# Mutational analysis of a nanobody against an AMP-dependent synthetase/ligase domain

The target, an AMP-dependent synthetase/ligase domain-containing protein from Pentapetalae, has the sequence: MILSGENVEPSVIEEAAMRSSLIQQIVVIGQDQRRLGAIIVPNREEVSLEAKKLMSSSSSIQETEAVKKILREELRKWTWDCSFQVNGPVLVVEEAFTVDNGLMTPTMKVKRDQVSSLYRHQIEELYK

The starting binder is a nanobody, numbered sequentially along its chain: QVQLVESGGGLVQAGGSLRLSCAASGRSIGDYDVGWFRQAPGKERDIVAAIMAGSGSTYYADSVKGRFTISRDNAKNTVYLQMNSLKPEDTAVYYCNAILNDEDVSVKKTSWGQGTQVTVSS

Structure prediction before any mutation:
Amino acid sequence: MILSGENVEPSVIEEAAMRSSLIQQIVVIGQDQRRLGAIIVPNREEVSLEAKKLMSSSSSIQETEAVKKILREELRKWTWDCSFQVNGPVLVVEEAFTVDNGLMTPTMKVKRDQVSSLYRHQIEELYK
Amino acid sequence: QVQLVESGGGLVQAGGSLRLSCAASGRSIGDYDVGWFRQAPGKERDIVAAIMAGSGSTYYADSVKGRFTISRDNAKNTVYLQMNSLKPEDTAVYYCNAILNDEDVSVKKTSWGQGTQVTVSS
């Protein structure tokens, strides 16, 4: 992956991030962008518990914004040792990537290009 | 670039307390995610605690949760690690590390201190 002329190995970032109990699956995005982004399938139960804590301390925050905030801080924590940070758009998605839906190989690898293509318009809107 | 100097290490008996300081110069420490790390001889460097830029949200390794507290004093441009109920297994060199959170690009700008020795005797 090329980011502003830098060669980025997205699997290093993805593997680090998945050590989090809040992240089920992640795809690093941002080919030819200035900032790395991510598509995240959260561990819904764990994230919902954390989101409820944040919402109880703030009367105006919506769950979708609380979830994004939690996941952004989670990414910063777990990718601390990586040379690159995910400081661009985060797209939170409900549907897991599976062999059955064509987004994962039988060897349990996420098909980055297929996932990125599926969410292309949403990603483009977030990078505007 | 921010420059970091750790201090406050030393020799302490098990059950005792120490307060480590990470004093910053060059830029405001509040702009950075700041973490305390430790490295025992023959071990890899492990995160101990972190405080996030802006929000001040904190995170702790399970091995220190409830015993250690990270805090930030922006007026003194310093991040602290209060270490209570110390155990011999806490013996390590402790480092602070800062990552600039407000960069417009994903390449990290990180700074490490020189480290401060903590030795906990039984």
């Amino acid at each position: 992956m090329i980011l502003s002329g830098e060669n980025v190995e997205p699997s290093v970032i993805e593997e680090a991030a998945m050590r989090s109990s809040l992240i089920q699956q992640i795809v690093v995005i941002g080919q030819d962008q200035r900032r790395l982004g991510a598509i995240i399938v959260p561990n819904r139960e764990e994230v919902s518990l954390e989101a409820k804590k944040l919402m109880s301390s703030s009367s105006s925050i919506q769950e979708t914004e609380a979830v994004k905030k939690i996941l952004r801080e989670e990414l910063r924590k777990w990718t601390w040792d990586c040379s690159f940070q995910v400081n661009g758009p985060v797209l939170v998605v409900e549907e897991a990537f599976t062999v059955d839906n064509g987004l994962m190989t039988p060897t349990m690898k996420v098909k980055r290009d297929q996932v990125s293509s599926l969410y292309r318009h949403q990603i483009e809107e977030l990078y505007k | 670039q921010v420059q970091l100097v750790e201090s406050g290490g030393g020799l302490v008996q098990a059950g005792g307390s120490l307060r480590l300081s990470c004093a910053a110069s060059g830029r405001s420490i509040g702009d950075y995610d700041v973490g305390w790390f430790r490295q025992a001889p023959g071990k890899e460097r492990d995160i101990v605690a972190a405080i996030m830029a802006g929000s001040g949200s904190t995170y702790y390794a399970d091995s220190v949760k409830g015993r250690f507290t990270i805090s930030r004093d922006n007026a003194k441009n310093t991040v602290y690690l209060q270490m209570n109920s110390l155990k011999p297994e806490d013996t390590a060199v402790y480092y602070c590390n800062a990552i600039l959170n407000d960069e417009d690009v994903s390449v990290k700008k990180t700074s490490w201190g020189q480290g401060t020795q903590v030795t906990v005797s039984s």

The site comprises helical target residues E73, R76 and K77, strand residue L3, and loops containing R34 to L36 and W80 to N87. Binder residues F37, A50 and I99 initially pack against target W80, while CDR3 runs along the loops. All structures here are modeled, and all binding outcomes are predictions rather than measurements. Each design mutates the incumbent, meaning the best design so far.

## 1. N101V

Against the starting nanobody, N101V is predicted to give a better binder. This CDR3 position packs against target R76 before and after, and binder M52 now joins it there. Valine plausibly suits the aliphatic stem of arginine better than a polar amide does. The design becomes the incumbent.

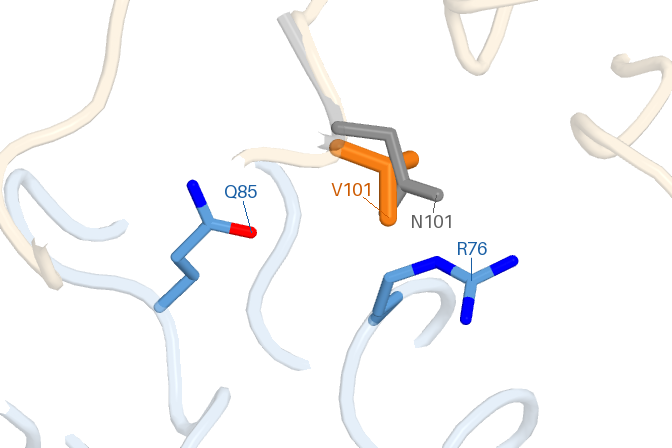
N101V beside target R76 and Q85, with the old side chain gray, the new one orange and target residues blue. Only one of the repeated predictions is pictured each time, with dashes for its possible hydrogen bonds; the discussion ignores those that don't recur across predictions.

## 2. M52R, N97W, L100Q and S106T

Swapping in M52R, N97W, L100Q and S106T is expected to weaken binding greatly. No reliable pose emerges. In the incumbent, M52 in CDR2 lies against target E73, R76, K77 and W80, while N97, L100 and S106 in CDR3 hydrogen-bond to W80 and the loops. Arginine near basic residues or tryptophan crowding W80 could be responsible, but neither is isolated. The mutations are dropped.

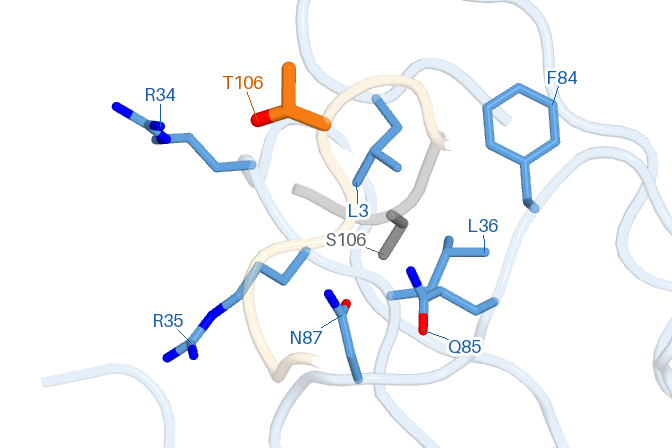
S106T superimposed on the incumbent's pose, near target L36, Q85 and N87.

## 3. D102L

For D102L, the affinity prediction is a decrease. This CDR3 residue keeps its backbone hydrogen bond to target N87, but binder V101 loses its packing on R76. Leucine gains no contact and may disturb the loop, so aspartate stays.

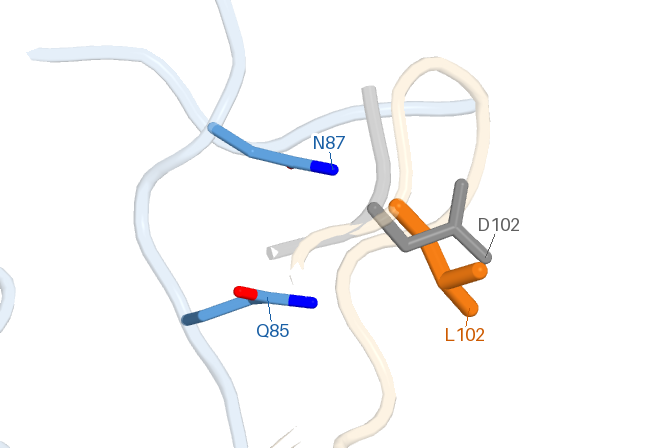
D102L with target Q85 and N87.

## 4. D104G and V105D

Under D104G and V105D, predicted affinity moves upward. In CDR3, the backbone hydrogen bond from position 104 switches from target R34 to R35. D105 keeps valine's backbone bond to N87 and adds packing on R34. Binder S106 gains a backbone bond to R34, while D102 and E103 lose theirs to N87 and R35.

Glycine may let the loop settle differently, with the acid now well placed beside arginine. Both mutations enter the incumbent.

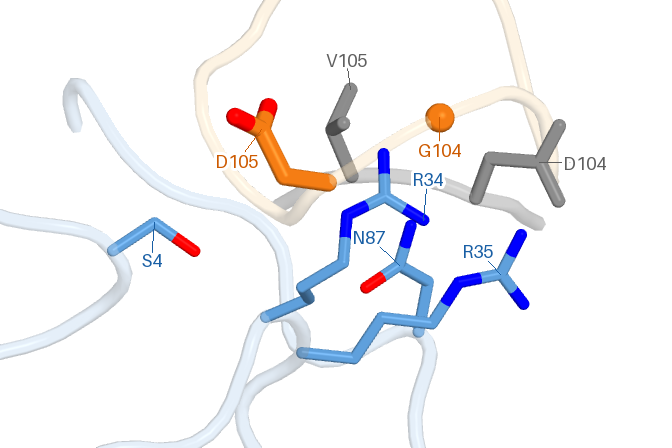
D104G and V105D near target R34, R35 and N87.

## 5. D33S, V34I, S57A and Y59F

Relative to the incumbent, D33S, V34I, S57A and Y59F are predicted to make a much poorer binder. The complex cannot be modeled with confidence. In CDR1, serine cannot reproduce the salt bridge from D33 to target R76, and V34 only grazes W80. In CDR2, alanine lacks the hydroxyl that bonds S57 to E73, while phenylalanine retains the ring Y59 sets against K77. The lost polar groups are plausible causes, and the incumbent stands.

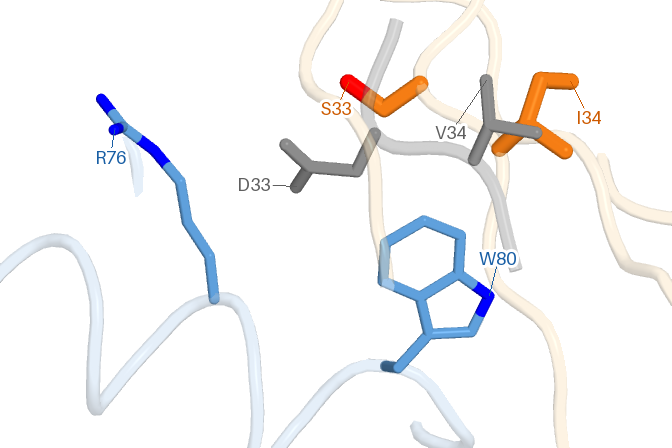
D33S and V34I beside target R76 and W80.

## 6. S106W and K108P

Introducing S106W and K108P is expected to yield a far weaker binder. Its placement is uncertain. In the incumbent's CDR3, S106 hydrogen-bonds to target R34, L36, Q85 and N87, and K108 pairs its backbone with S83. Tryptophan probably overfills the serine's space, and proline has no backbone NH to donate. Neither is kept.

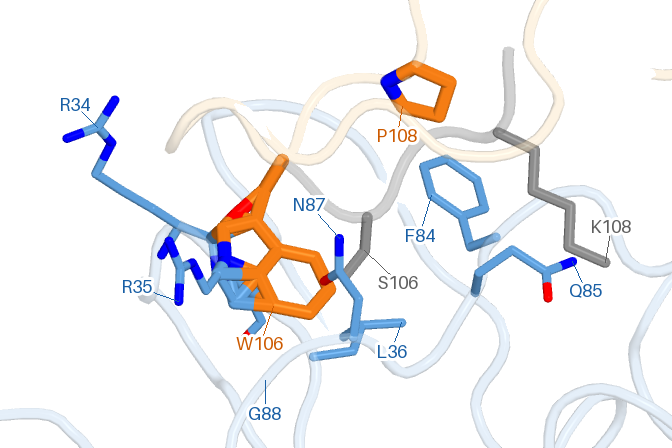
S106W and K108P among target R34, L36, F84, Q85 and N87.

## 7. V101T and G104Y

With V101T and G104Y, the computed affinity is lower. Threonine only brushes target R76 and Q85, whereas valine packs on R76. Y104 packs against and hydrogen-bonds to R34, replacing glycine's backbone bond to R35. Greater polarity at 101 or reduced flexibility at 104 may outweigh the new contacts. The pair is discarded.

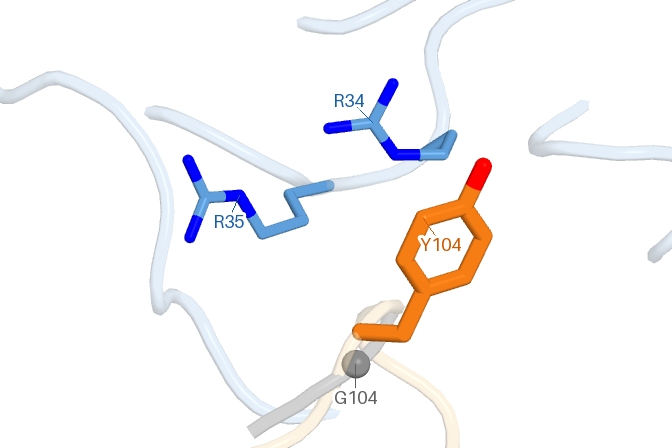
G104Y beside target R34 and R35.

## 8. G30S, G56D, V107A and T110E

Under G30S, G56D, V107A and T110E, modeled affinity rises. Only position 107 in CDR3 touches the target consistently, packing on F84 as either valine or alanine. Binder M52 gains packing on K77 and W80, and G104 a backbone bond to R34. Binder K108 loses its bond to T79 and its packing on C82 and F84. These mixed changes do not identify the cause, and all four mutations are carried forward.

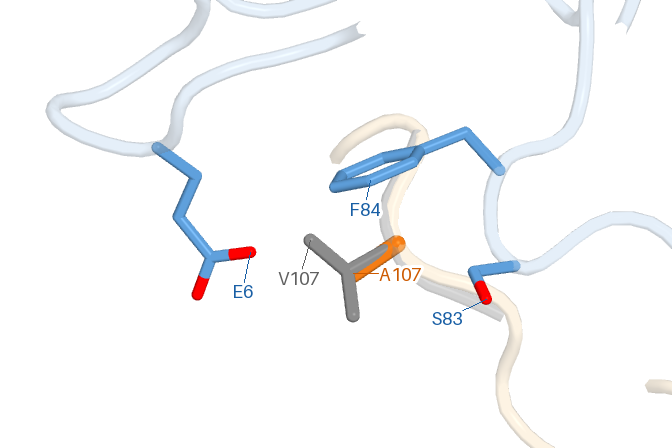
V107A near target E6, S83 and F84.

## 9. D33Y, M52H, I99Q and D105E

Against the incumbent, D33Y, M52H, I99Q and D105E are predicted to leave a far poorer binder. No dependable pose is found. Tyrosine removes the charge facing target R76, histidine and glutamine replace hydrophobic side chains against W80, and glutamate lengthens the acid beside R34. Their effects cannot be separated, and none is retained.

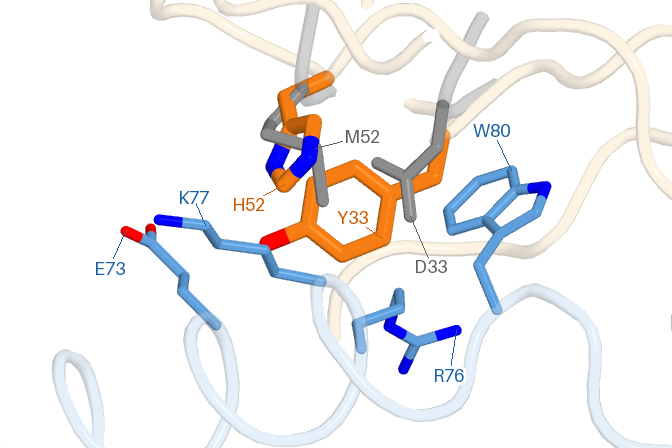
M52H and D33Y with target E73, R76, K77 and W80.

## 10. G35S and L100T

Swapping in G35S and L100T is expected to make binding much weaker. The modeling settles on no clear arrangement. In the incumbent, G35 in CDR1 lies at the edge of target W80, and L100 bonds to Q85 through its backbone. Serine might crowd the indole, or threonine might reshape CDR3, though the contacts establish neither. The incumbent is unchanged.

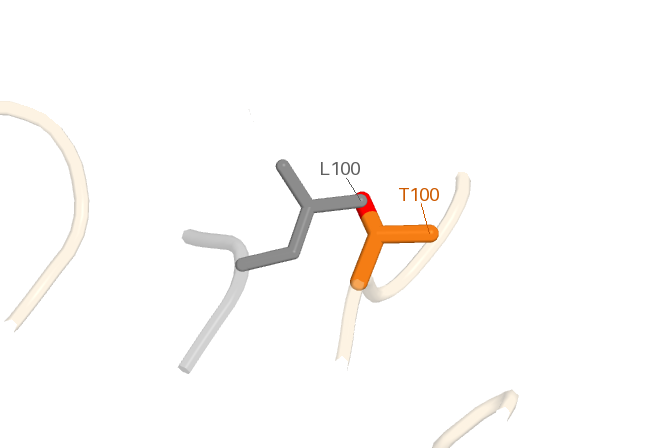
L100T, with no target residue close enough to be drawn.

## 11. D33W and V34F

For D33W and V34F, the prediction is a steep fall in affinity. The pose is again unresolved. Tryptophan cannot form the salt bridge with target R76, and phenylalanine adds bulk at a position that scarcely reaches W80. Either could disrupt the fit of CDR1, and both are dropped.

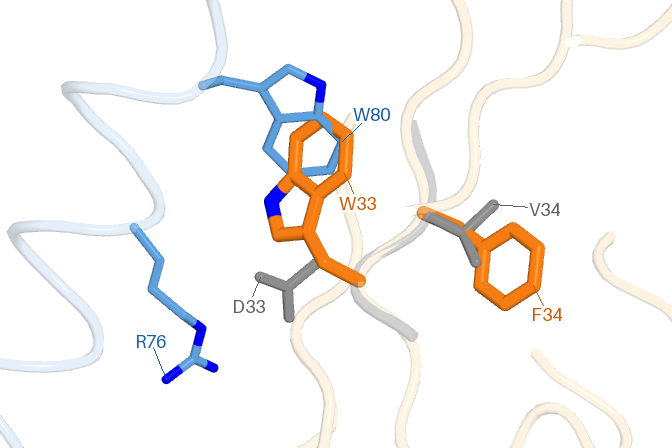
D33W and V34F overlaid on the incumbent's pose, beside target R76 and W80.

## 12. D33N

Under D33N, predicted affinity drops sharply. No trustworthy pose remains. Asparagine is close in size to the aspartate that packs on target R76 and W80, but it is neutral. This single mutation therefore points to the salt bridge with R76 as a key interaction, and its loss could account for the earlier results involving position 33. D33 stays.

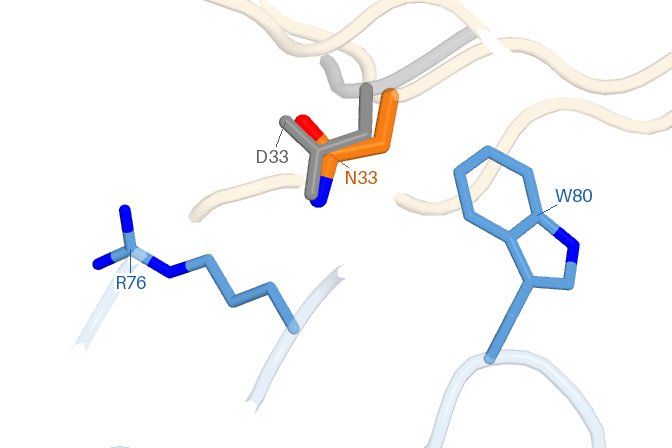
D33N beside target R76 and W80.

## 13. D105T

Compared with the incumbent, D105T is predicted to give a poorer binder. Threonine keeps the backbone bond to target N87 but, like the earlier valine, does not pack on R34. Binder D33 also loses packing on R76, and L100 and G104 lose backbone bonds to Q85 and R35. Aspartate may help position the loop beside the arginines, and it is retained.

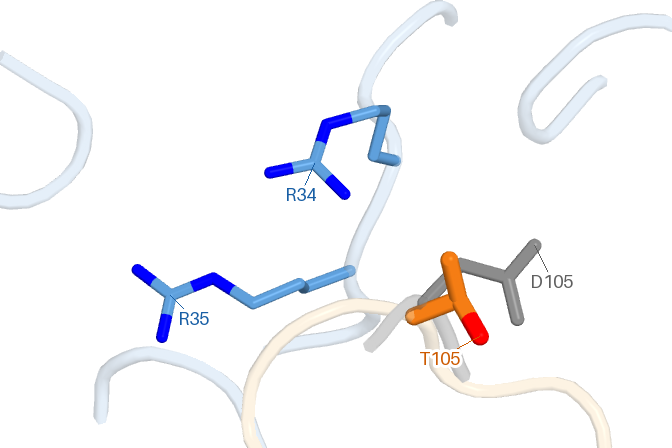
D105T near target R34 and R35.

## 14. G35P

Introducing G35P is expected to weaken binding substantially. Proline packs on target W80, which glycine hardly reaches, but the binder shifts. Binder I47 and Y59 gain contact with W80, while the packing of F37 on W80 and of D33 on R76 disappears, along with the bond from S57 to E73. Glycine appears to leave room that the indole needs, and it remains in place.

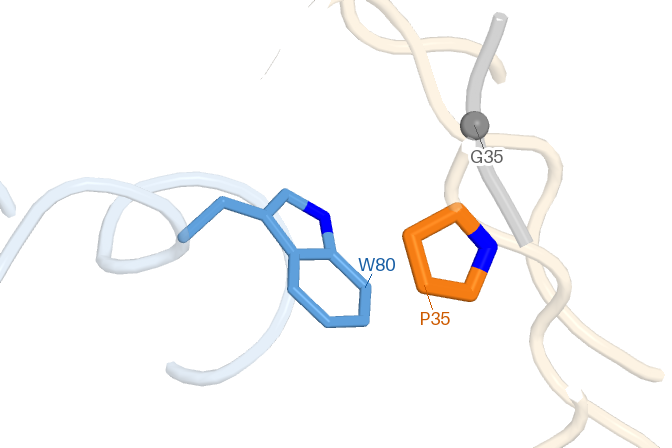
G35P beside target W80.

## 15. N97G

With N97G, the computed affinity is far lower. Asparagine at the base of CDR3 hydrogen-bonds to target W80, whereas glycine makes only marginal contact. Further along the loop, G104 exchanges its backbone bonds to R34 and R35 for one to N87, and binder D102 and K108 gain bonds. These gains apparently cannot replace the anchor on W80, so N97 stays.

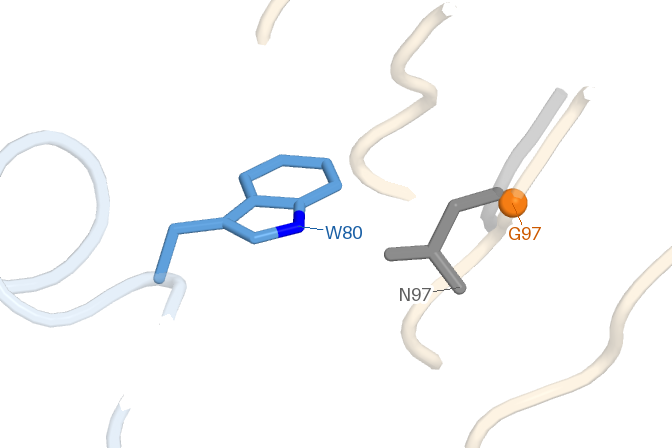
N97G beside target W80.

## 16. D33H and G35Q

Under D33H and G35Q, predicted affinity falls steeply. No convincing pose results. Histidine removes the negative charge facing target R76, and glutamine adds bulk beside W80. Both positions have proved sensitive to single mutations, so either could suffice. The pair is discarded.

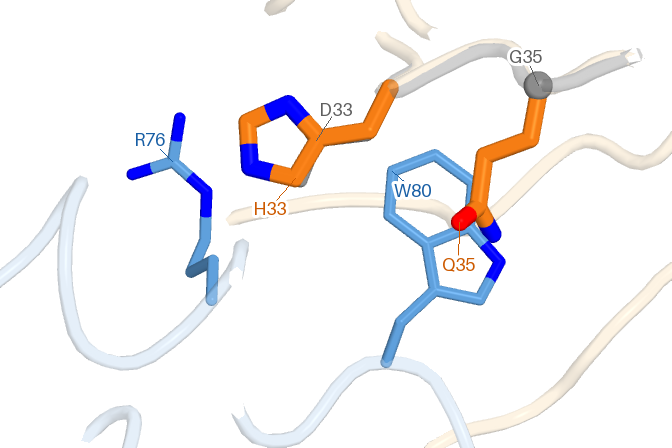
D33H and G35Q placed on the incumbent's pose, near target R76 and W80.

## The final design and what the target favors

Design 8 is the best overall, with a confidently modeled interface and far better predicted binding than the start. It carries G30S, G56D, N101V, D104G, V105D, V107A and T110E.

Its sequence is: QVQLVESGGGLVQAGGSLRLSCAASGRSISDYDVGWFRQAPGKERDIVAAIMAGSDSTYYADSVKGRFTISRDNAKNTVYLQMNSLKPEDTAVYYCNAILVDEGDSAKKESWGQGTQVTVSS

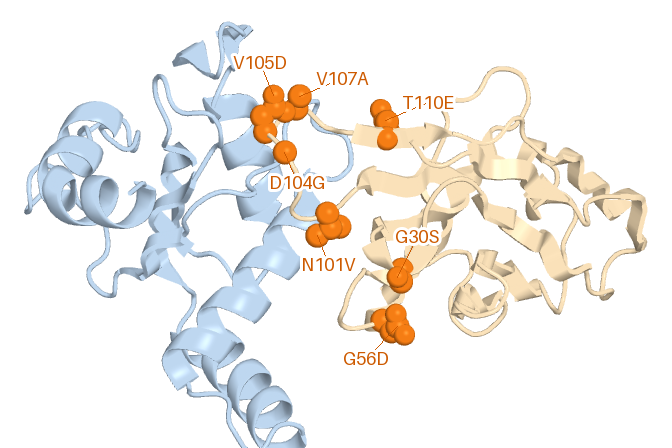
The final complex, with the target pale blue, the binder pale orange and side chains that differ from the start as orange spheres.

The predictions favor a binder built around target W80 and R76. W80 takes hydrophobic packing from binder F37, A50, M52 and I99, a hydrogen bond from N97, and the space left by G35. R76 is best served by aspartate at binder position 33 and a nonpolar valine at 101. Binder S55 and S57 supply hydroxyls to E73 and Y59 lies against K77, although these are not tested singly.

Along the target loops, the predictions favor backbone hydrogen bonding by CDR3, with a flexible G104, an acidic D105 beside target R34, a small polar S106, and K108 paired with target S83. They argue most clearly against neutralizing D33, removing the N97 side chain or putting proline at 35, and also against leucine at 102 and threonine at 105. Combined mutations further caution against adding bulk at 35 or 106, or proline at 108.